The binder covered a largely hydrophobic surface on a YwqK family antitoxin from Aureivirga, possibly a single domain of that protein. The surface comprised a helix near the N-terminus and a set of strands and loops rich in aromatic side chains.

The target sequence was MKKVLFTISVLIGLGLSAQTKEPTYEKNEDLVKVTYYHDNGEVREQGFFKDKRLHGTWVKYNSNGEKVTLGNYYNGKKVGKWLFWQDDVLKEVNYDNNQVASVSKWKEASKVAYK

The starting design, a helical minibinder of 94 residues, was MTAKQRIAQGKLFIEATKELSEAAKSGEVDEKEAKKLFREMLKEVEKLELQVDILIAVAEARQGEPDQEELISLLNQAEEALKEAASLLKEALQ

All structures and effects on binding described here were computed, and none was measured. Initially, the binder's first two helices and the loop between them lay against the target helix, around Val4, Ile8, Leu11 and Ile12. The second helix continued across target Tyr25, Phe49 and Trp58. Each mutant was made from the running best and compared with it. Substitutions always refer to the binder.

Leu55→Glu, in the second helix, seemed to help predicted binding and was carried forward. The leucine had packed against target Tyr36, whereas the glutamate only grazed Tyr25 and Tyr36, and binder Ile54 gained contact with target Val32. A carboxylate could suit the two tyrosine hydroxyls, although no hydrogen bond was evident in this model.

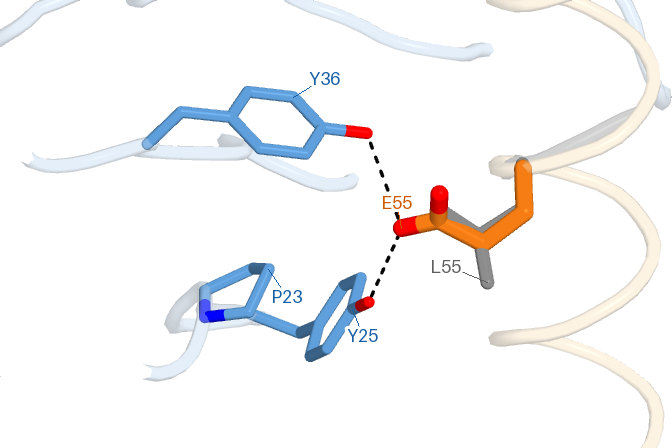
Leu55→Glu beside target Pro23, Tyr25 and Tyr36, with the old side chain in gray, the new one in orange and target residues in blue. Dashes in these pictures mark polar contacts in a single prediction; only those that persist from model to model count as bonds in the text.

Incorporating Arg6→Phe/Leu20→Trp/Ile54→Trp greatly reduced predicted affinity. Arg6 had brushed target Tyr25, Leu20 had rested on Ile8, and Ile54 had sat among Tyr25, Val32, Val34 and Phe49. The mutant could not be placed reliably on the target. Crowding by either tryptophan was plausible, but no single substitution could be blamed.

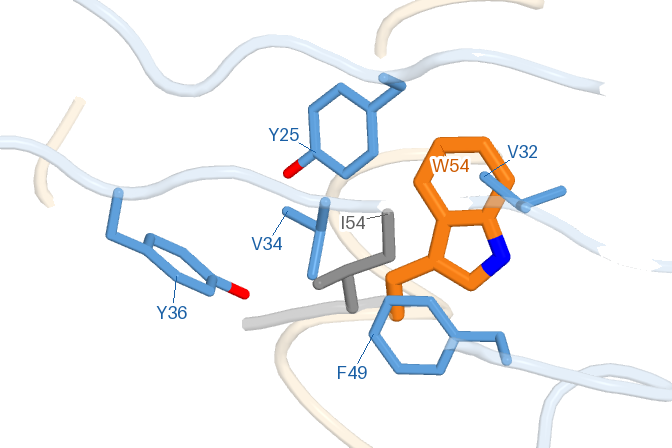
Ile54→Trp with target Tyr25, Val32, Val34, Tyr36 and Phe49.

Versus the running best, Met1→Tyr was predicted to bind worse. The binder's N-terminal methionine had made a backbone hydrogen bond to target Glu22. Tyrosine kept no stable contact, and binder Asp53 no longer packed on target Phe49. Since tyrosine has the same backbone groups, any effect on that bond was presumably indirect.

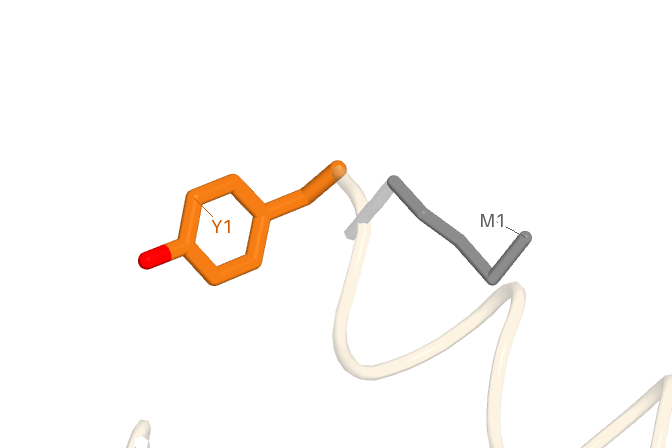
Met1→Tyr, with the old binder laid onto the new pose and no target residue close enough to draw.

The computed verdict on Glu40→Leu/Gln51→Glu/Ile54→Val, all in the second helix, was improved binding, and this mutant became the running best. Leu40 retained the contact with target Ile12, offering a more hydrophobic partner than glutamate. Glu51 stayed against Tyr25, while the shorter Val54 gave up Val32 but kept Tyr25, Val34 and Phe49. The gain could not be apportioned among the three.

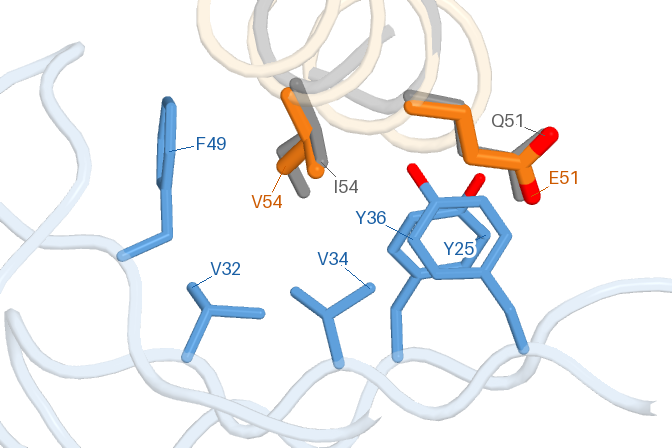
Ile54→Val and Gln51→Glu with target Tyr25, Val32, Val34, Tyr36 and Phe49.

The model suggested that Arg6→Leu, in the first helix, did little to recognition of the target, and it was not kept. The faint contact with target Tyr25 disappeared. Binder Glu55 gained hydrogen bonds to Tyr25 and Tyr36, perhaps offset by packing lost between binder Leu20 and target Ile8 and between binder Leu50 and target Phe49.

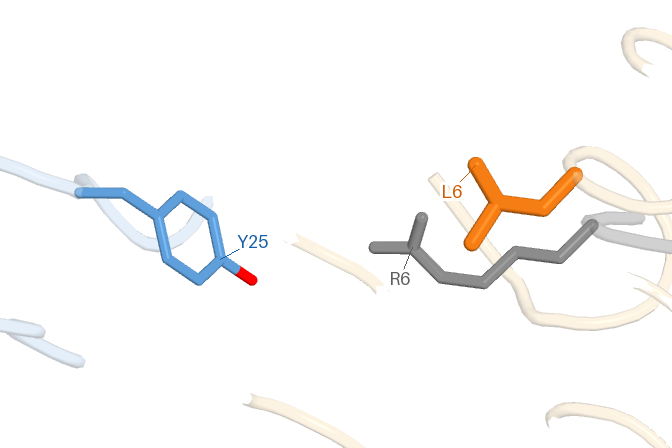
Arg6→Leu near target Tyr25.

If tested, Glu28→Ala would be expected to come out level with the running best, which was retained. This loop glutamate had only skimmed target Met1, and alanine made no lasting contact, so there was apparently little to lose.

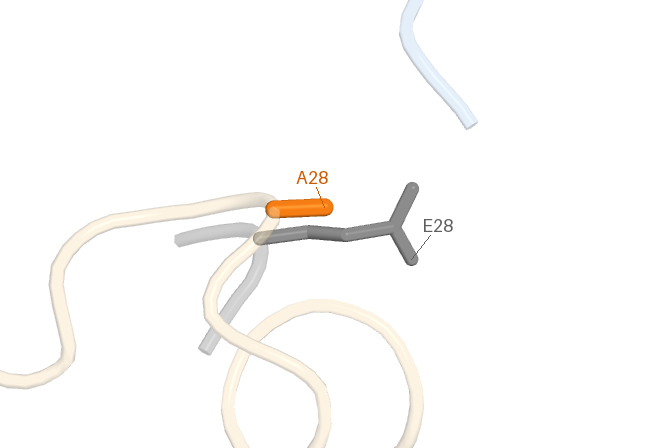
Glu28→Ala, with no target residue close enough to draw.

Met41→Ile seemed not to matter for predicted binding and was set aside. From the second helix, methionine had reached both Ile8 and Ile12 of the target. The shorter, branched isoleucine reached only Ile8, which binder Leu20 ceased to contact. This hydrophobic patch appeared to tolerate some rearrangement.

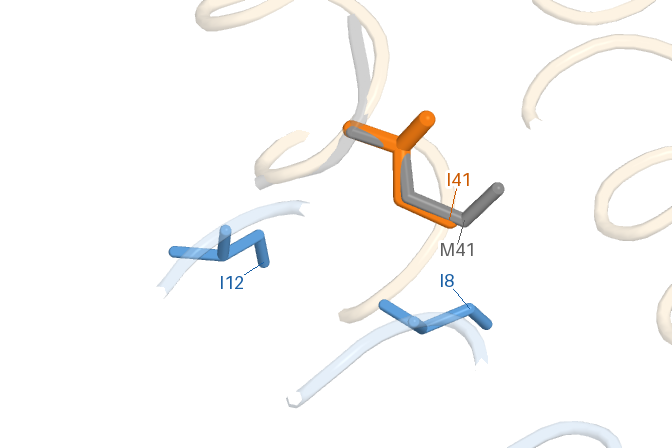
Met41→Ile with target Ile8 and Ile12.

Incorporating Glu44→Ile, one turn further along, left predicted affinity about the same, and it was not adopted. Both side chains packed on target Ile12, suggesting that the aliphatic part of glutamate already sufficed. Elsewhere, binder Ala57 gained contact with target Arg53, and binder Leu50 lost Phe49.

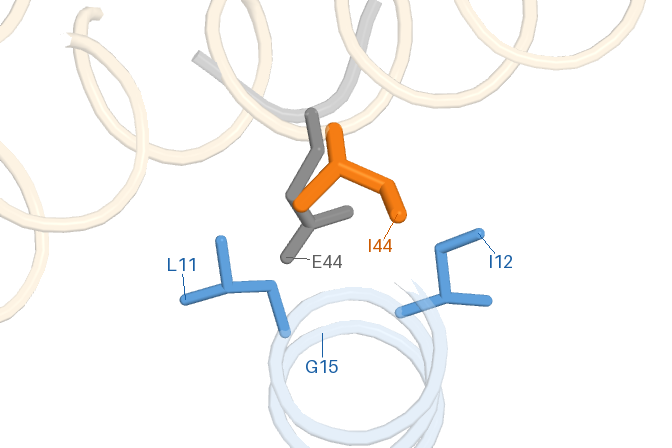
Glu44→Ile with target Leu11, Ile12 and Gly15.

Against the running best, Phe13→His was predicted to bind about equally well and was not retained. The smaller, more polar ring still lay against target Leu11 from the first helix, although binder Glu44 lost its contact with Ile12. Either ring seemed adequate here.

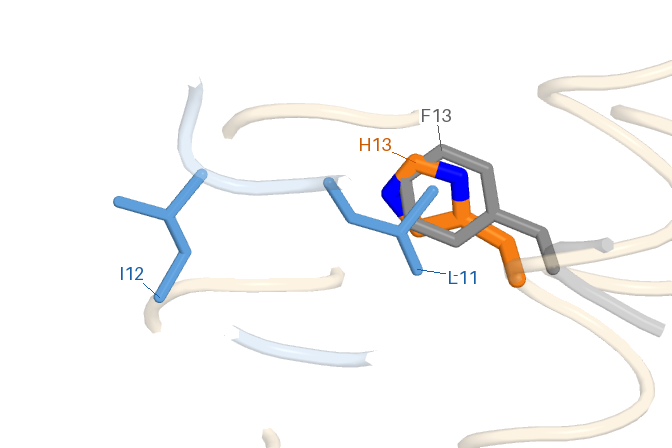
Phe13→His with target Leu11 and Ile12.

For Ala57→Ile, the computed verdict was greatly worsened binding. The alanine, in the second helix, had fitted against target Phe49 and Leu54, and with isoleucine no credible complex emerged. The likeliest inference was that the helix lay too close to the target here to admit a larger, branched side chain.

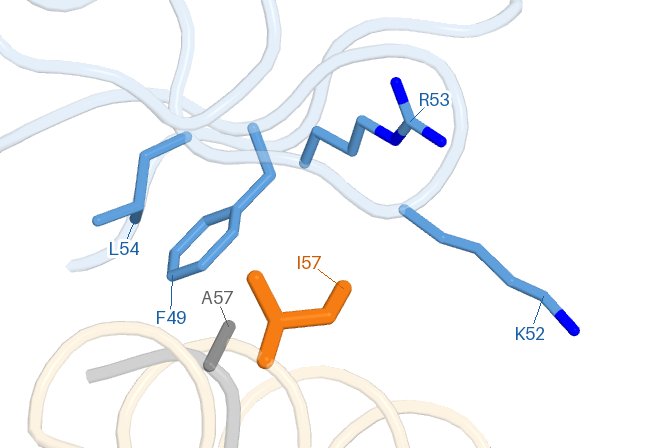
Ala57→Ile with target Phe49, Lys52, Arg53 and Leu54.

The model suggested that Glu55→Phe hindered recognition of the target. Glutamate had lightly touched both target Tyr25 and Tyr36, whereas phenylalanine only grazed Tyr36. The binder also lost its backbone bond to target Glu22 and the packing of its Glu44 on Ile12, though its Glu28 settled on target Met1. As with the original leucine, a nonpolar group seemed a poorer match for the tyrosine hydroxyls.

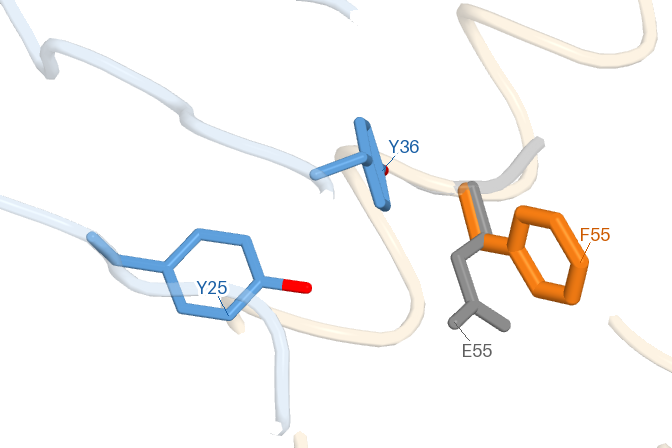
Glu55→Phe with target Tyr25 and Tyr36.

Glu44→Tyr/Asp53→Trp/Val54→Ala was expected to fall behind the running best. Tyr44 exchanged packing on target Ile12 for glancing contacts with Leu11 and Gly15. Trp53 lay against Phe49 and Lys52 but could not reproduce the aspartate's salt bridge to that lysine, and Ala54 no longer reached Val34. Any of these losses might have contributed, despite a new contact between binder Ala61 and target Leu54.

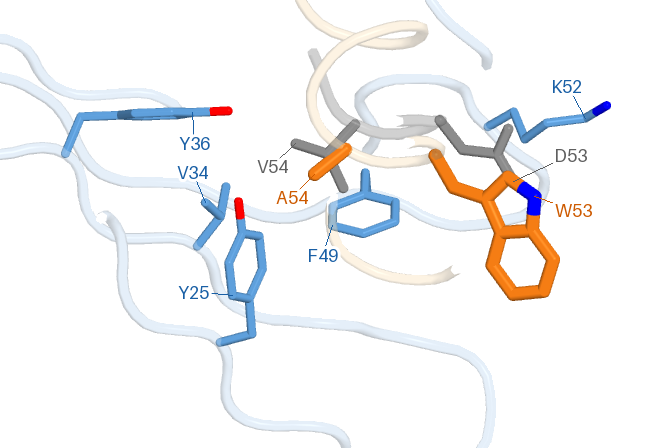
Val54→Ala and Asp53→Trp with target Tyr25, Val34, Tyr36, Phe49 and Lys52.

Arg6→Tyr appeared to help predicted binding and joined the running best. Like arginine, tyrosine made only marginal contact with target Tyr25, so its own contacts did not explain the gain. Binder Gln9, Ala16 and Glu28 gained packing on target Leu11, Ile8 and Met1, respectively, while binder Leu50 lost Phe49 and Val58 lost Tyr36. The first helix may have seated better against the target helix.

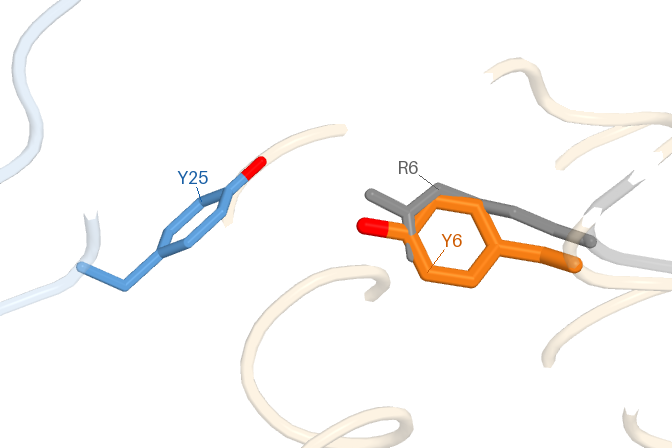
Arg6→Tyr near target Tyr25.

Incorporating Leu20→Met/Glu28→Phe/Ala57→Asp sharply lowered predicted affinity. Met20 and Phe28 lost their respective contacts with target Ile8 and Met1. Asp57 formed a salt bridge with target Arg53 and a hydrogen bond to the Leu54 backbone, but gave up Phe49. The binder shifted, and its Gln9, Ala16 and Ala23 also disengaged. The new polar bonds apparently did not compensate, although the substitution responsible was not isolated.

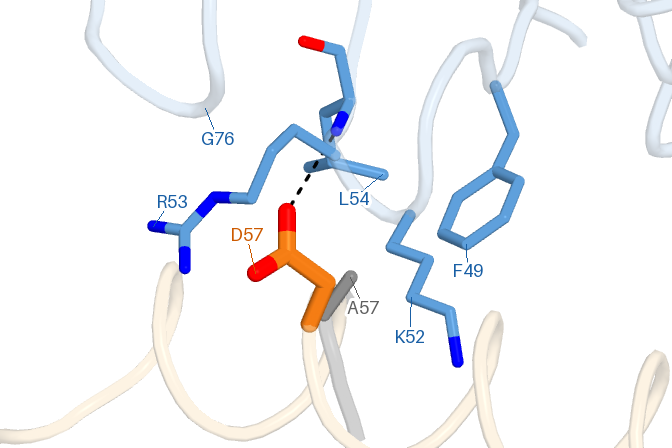
Ala57→Asp with target Phe49, Lys52, Arg53, Leu54 and Gly76.

Relative to the running best, Glu55→Gln/Ala57→Ser/Ala61→Ile was predicted to bind far worse. Glu55 had by then been hydrogen-bonded to both target Tyr25 and Tyr36, and glutamine kept only the bond to Tyr25. Ser57 retained Phe49 but lost target Arg53 and Leu54, while Ile61 added Leu54 to its contact with Tyr73. The salt bridge from binder Asp53 to target Lys52 also broke. Added bulk at 57 and 61 may have displaced the helix, but the individual effects were unresolved.

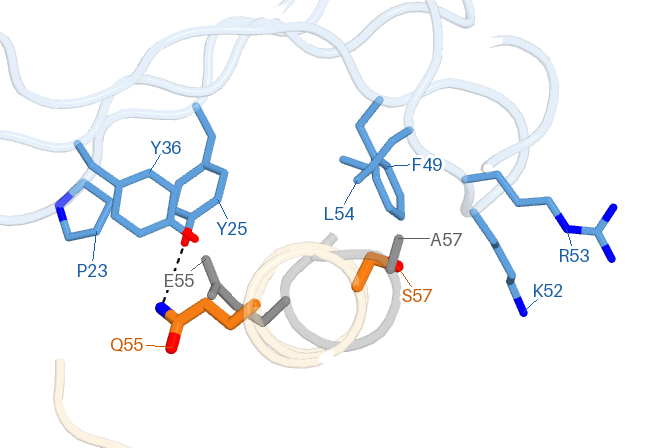
Ala57→Ser and Glu55→Gln with target Pro23, Tyr25, Tyr36, Phe49, Lys52, Arg53 and Leu54.

The computed verdict on Glu28→Met was steady binding, and glutamate was kept. Methionine did not maintain the packing on target Met1. Together with the alanine mutant, this suggested that the loop contact contributed little.

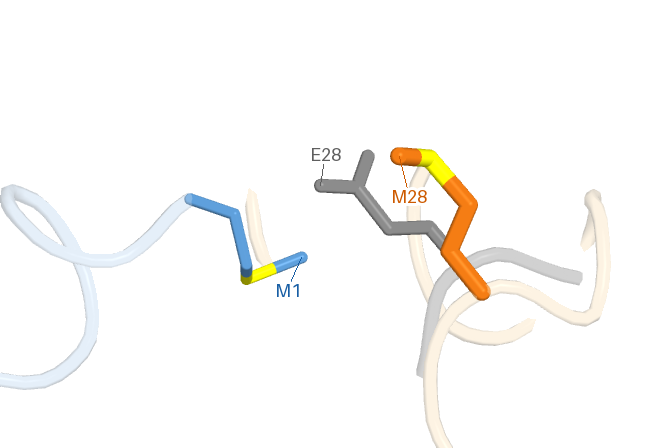
Glu28→Met near target Met1.

The model suggested that Tyr6→Ile/Leu20→Phe/Ala23→Leu, all in the first helix, impaired recognition. Ile6 lost touch with target Tyr25, Phe20 merely skirted Leu5 and Ile8, and Leu23 held target Met1 more loosely than alanine had. Binder Glu28 and Val29 also left that methionine, although binder Leu37 gained Ile8. The larger residues may have fitted poorly, but removal of Tyr6 could equally have accounted for the decline.

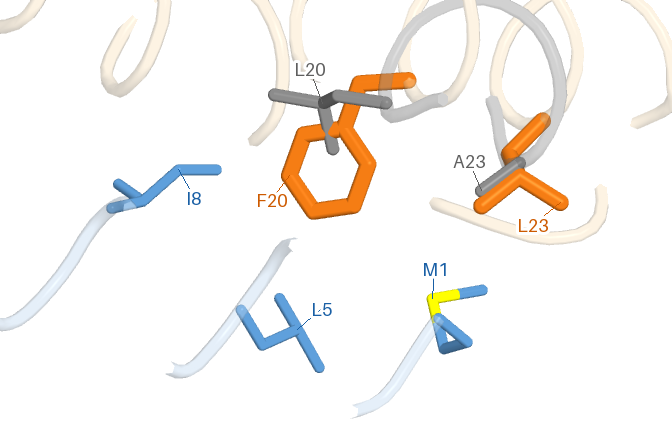
Leu20→Phe and Ala23→Leu with target Met1, Leu5 and Ile8.

If tested, Glu55→Ser would be expected to trail the running best. Serine lost both hydrogen bonds and the packing on target Tyr36, keeping only a faint contact with Tyr25, while packing elsewhere was both gained and lost. Polarity alone appeared insufficient, probably because serine was too short to bridge the tyrosines.

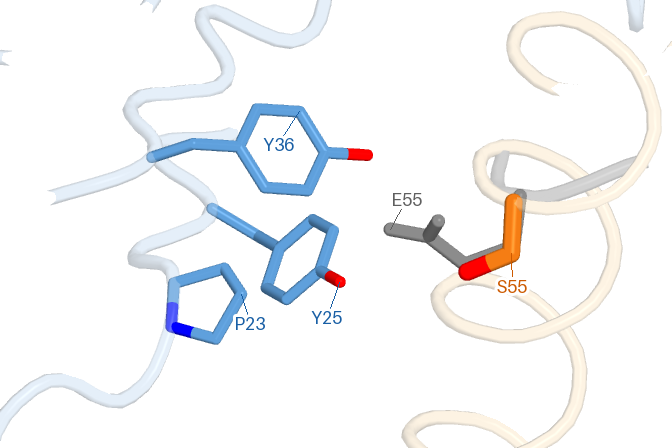
Glu55→Ser with target Pro23, Tyr25 and Tyr36.

The best design overall therefore carried Arg6→Tyr/Glu40→Leu/Gln51→Glu/Ile54→Val/Leu55→Glu. It had a confidently modelled interface and was predicted to bind far better than the starting design.

Its sequence was MTAKQYIAQGKLFIEATKELSEAAKSGEVDEKEAKKLFRLMLKEVEKLELEVDVEIAVAEARQGEPDQEELISLLNQAEEALKEAASLLKEALQ

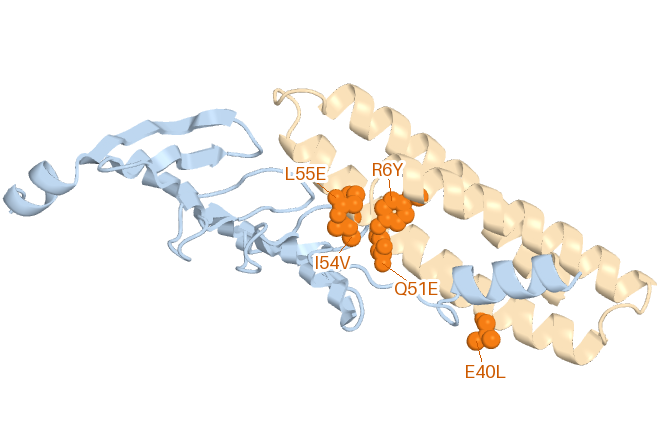
The final complex, with the target in pale blue, the binder in pale orange and side chains differing from the start as orange spheres.

Against the target helix, the predictions favored a mainly hydrophobic face, with binder Leu12 and Phe13 on Leu11, Ala16 and Leu20 on Ile8, and Leu40 and Met41 on Ile12. Positions 13, 41 and 44 accepted the single replacements tried, as did loop position 28, without benefit. Tyrosine was preferred at binder position 6, apparently indirectly, and methionine over tyrosine at position 1.

Against the strands and loops, the predictions favored a medium aliphatic residue at binder position 54 for target Tyr25, Val34 and Phe49, and glutamate at 55 to bridge Tyr25 and Tyr36. They also favored alanine at 57, close against target Phe49 and Leu54. Binder Val58 and Ala61 covered target Trp58 and Tyr73, while binder Asp53 and Arg62 formed salt bridges with target Lys52 and Glu45. The clearest features to avoid were bulk at 57 and a nonpolar or short side chain at 55. Aromatic residues at 20 or 54 and removal of the charge at 53 were also suspect, although these were tested only in combination.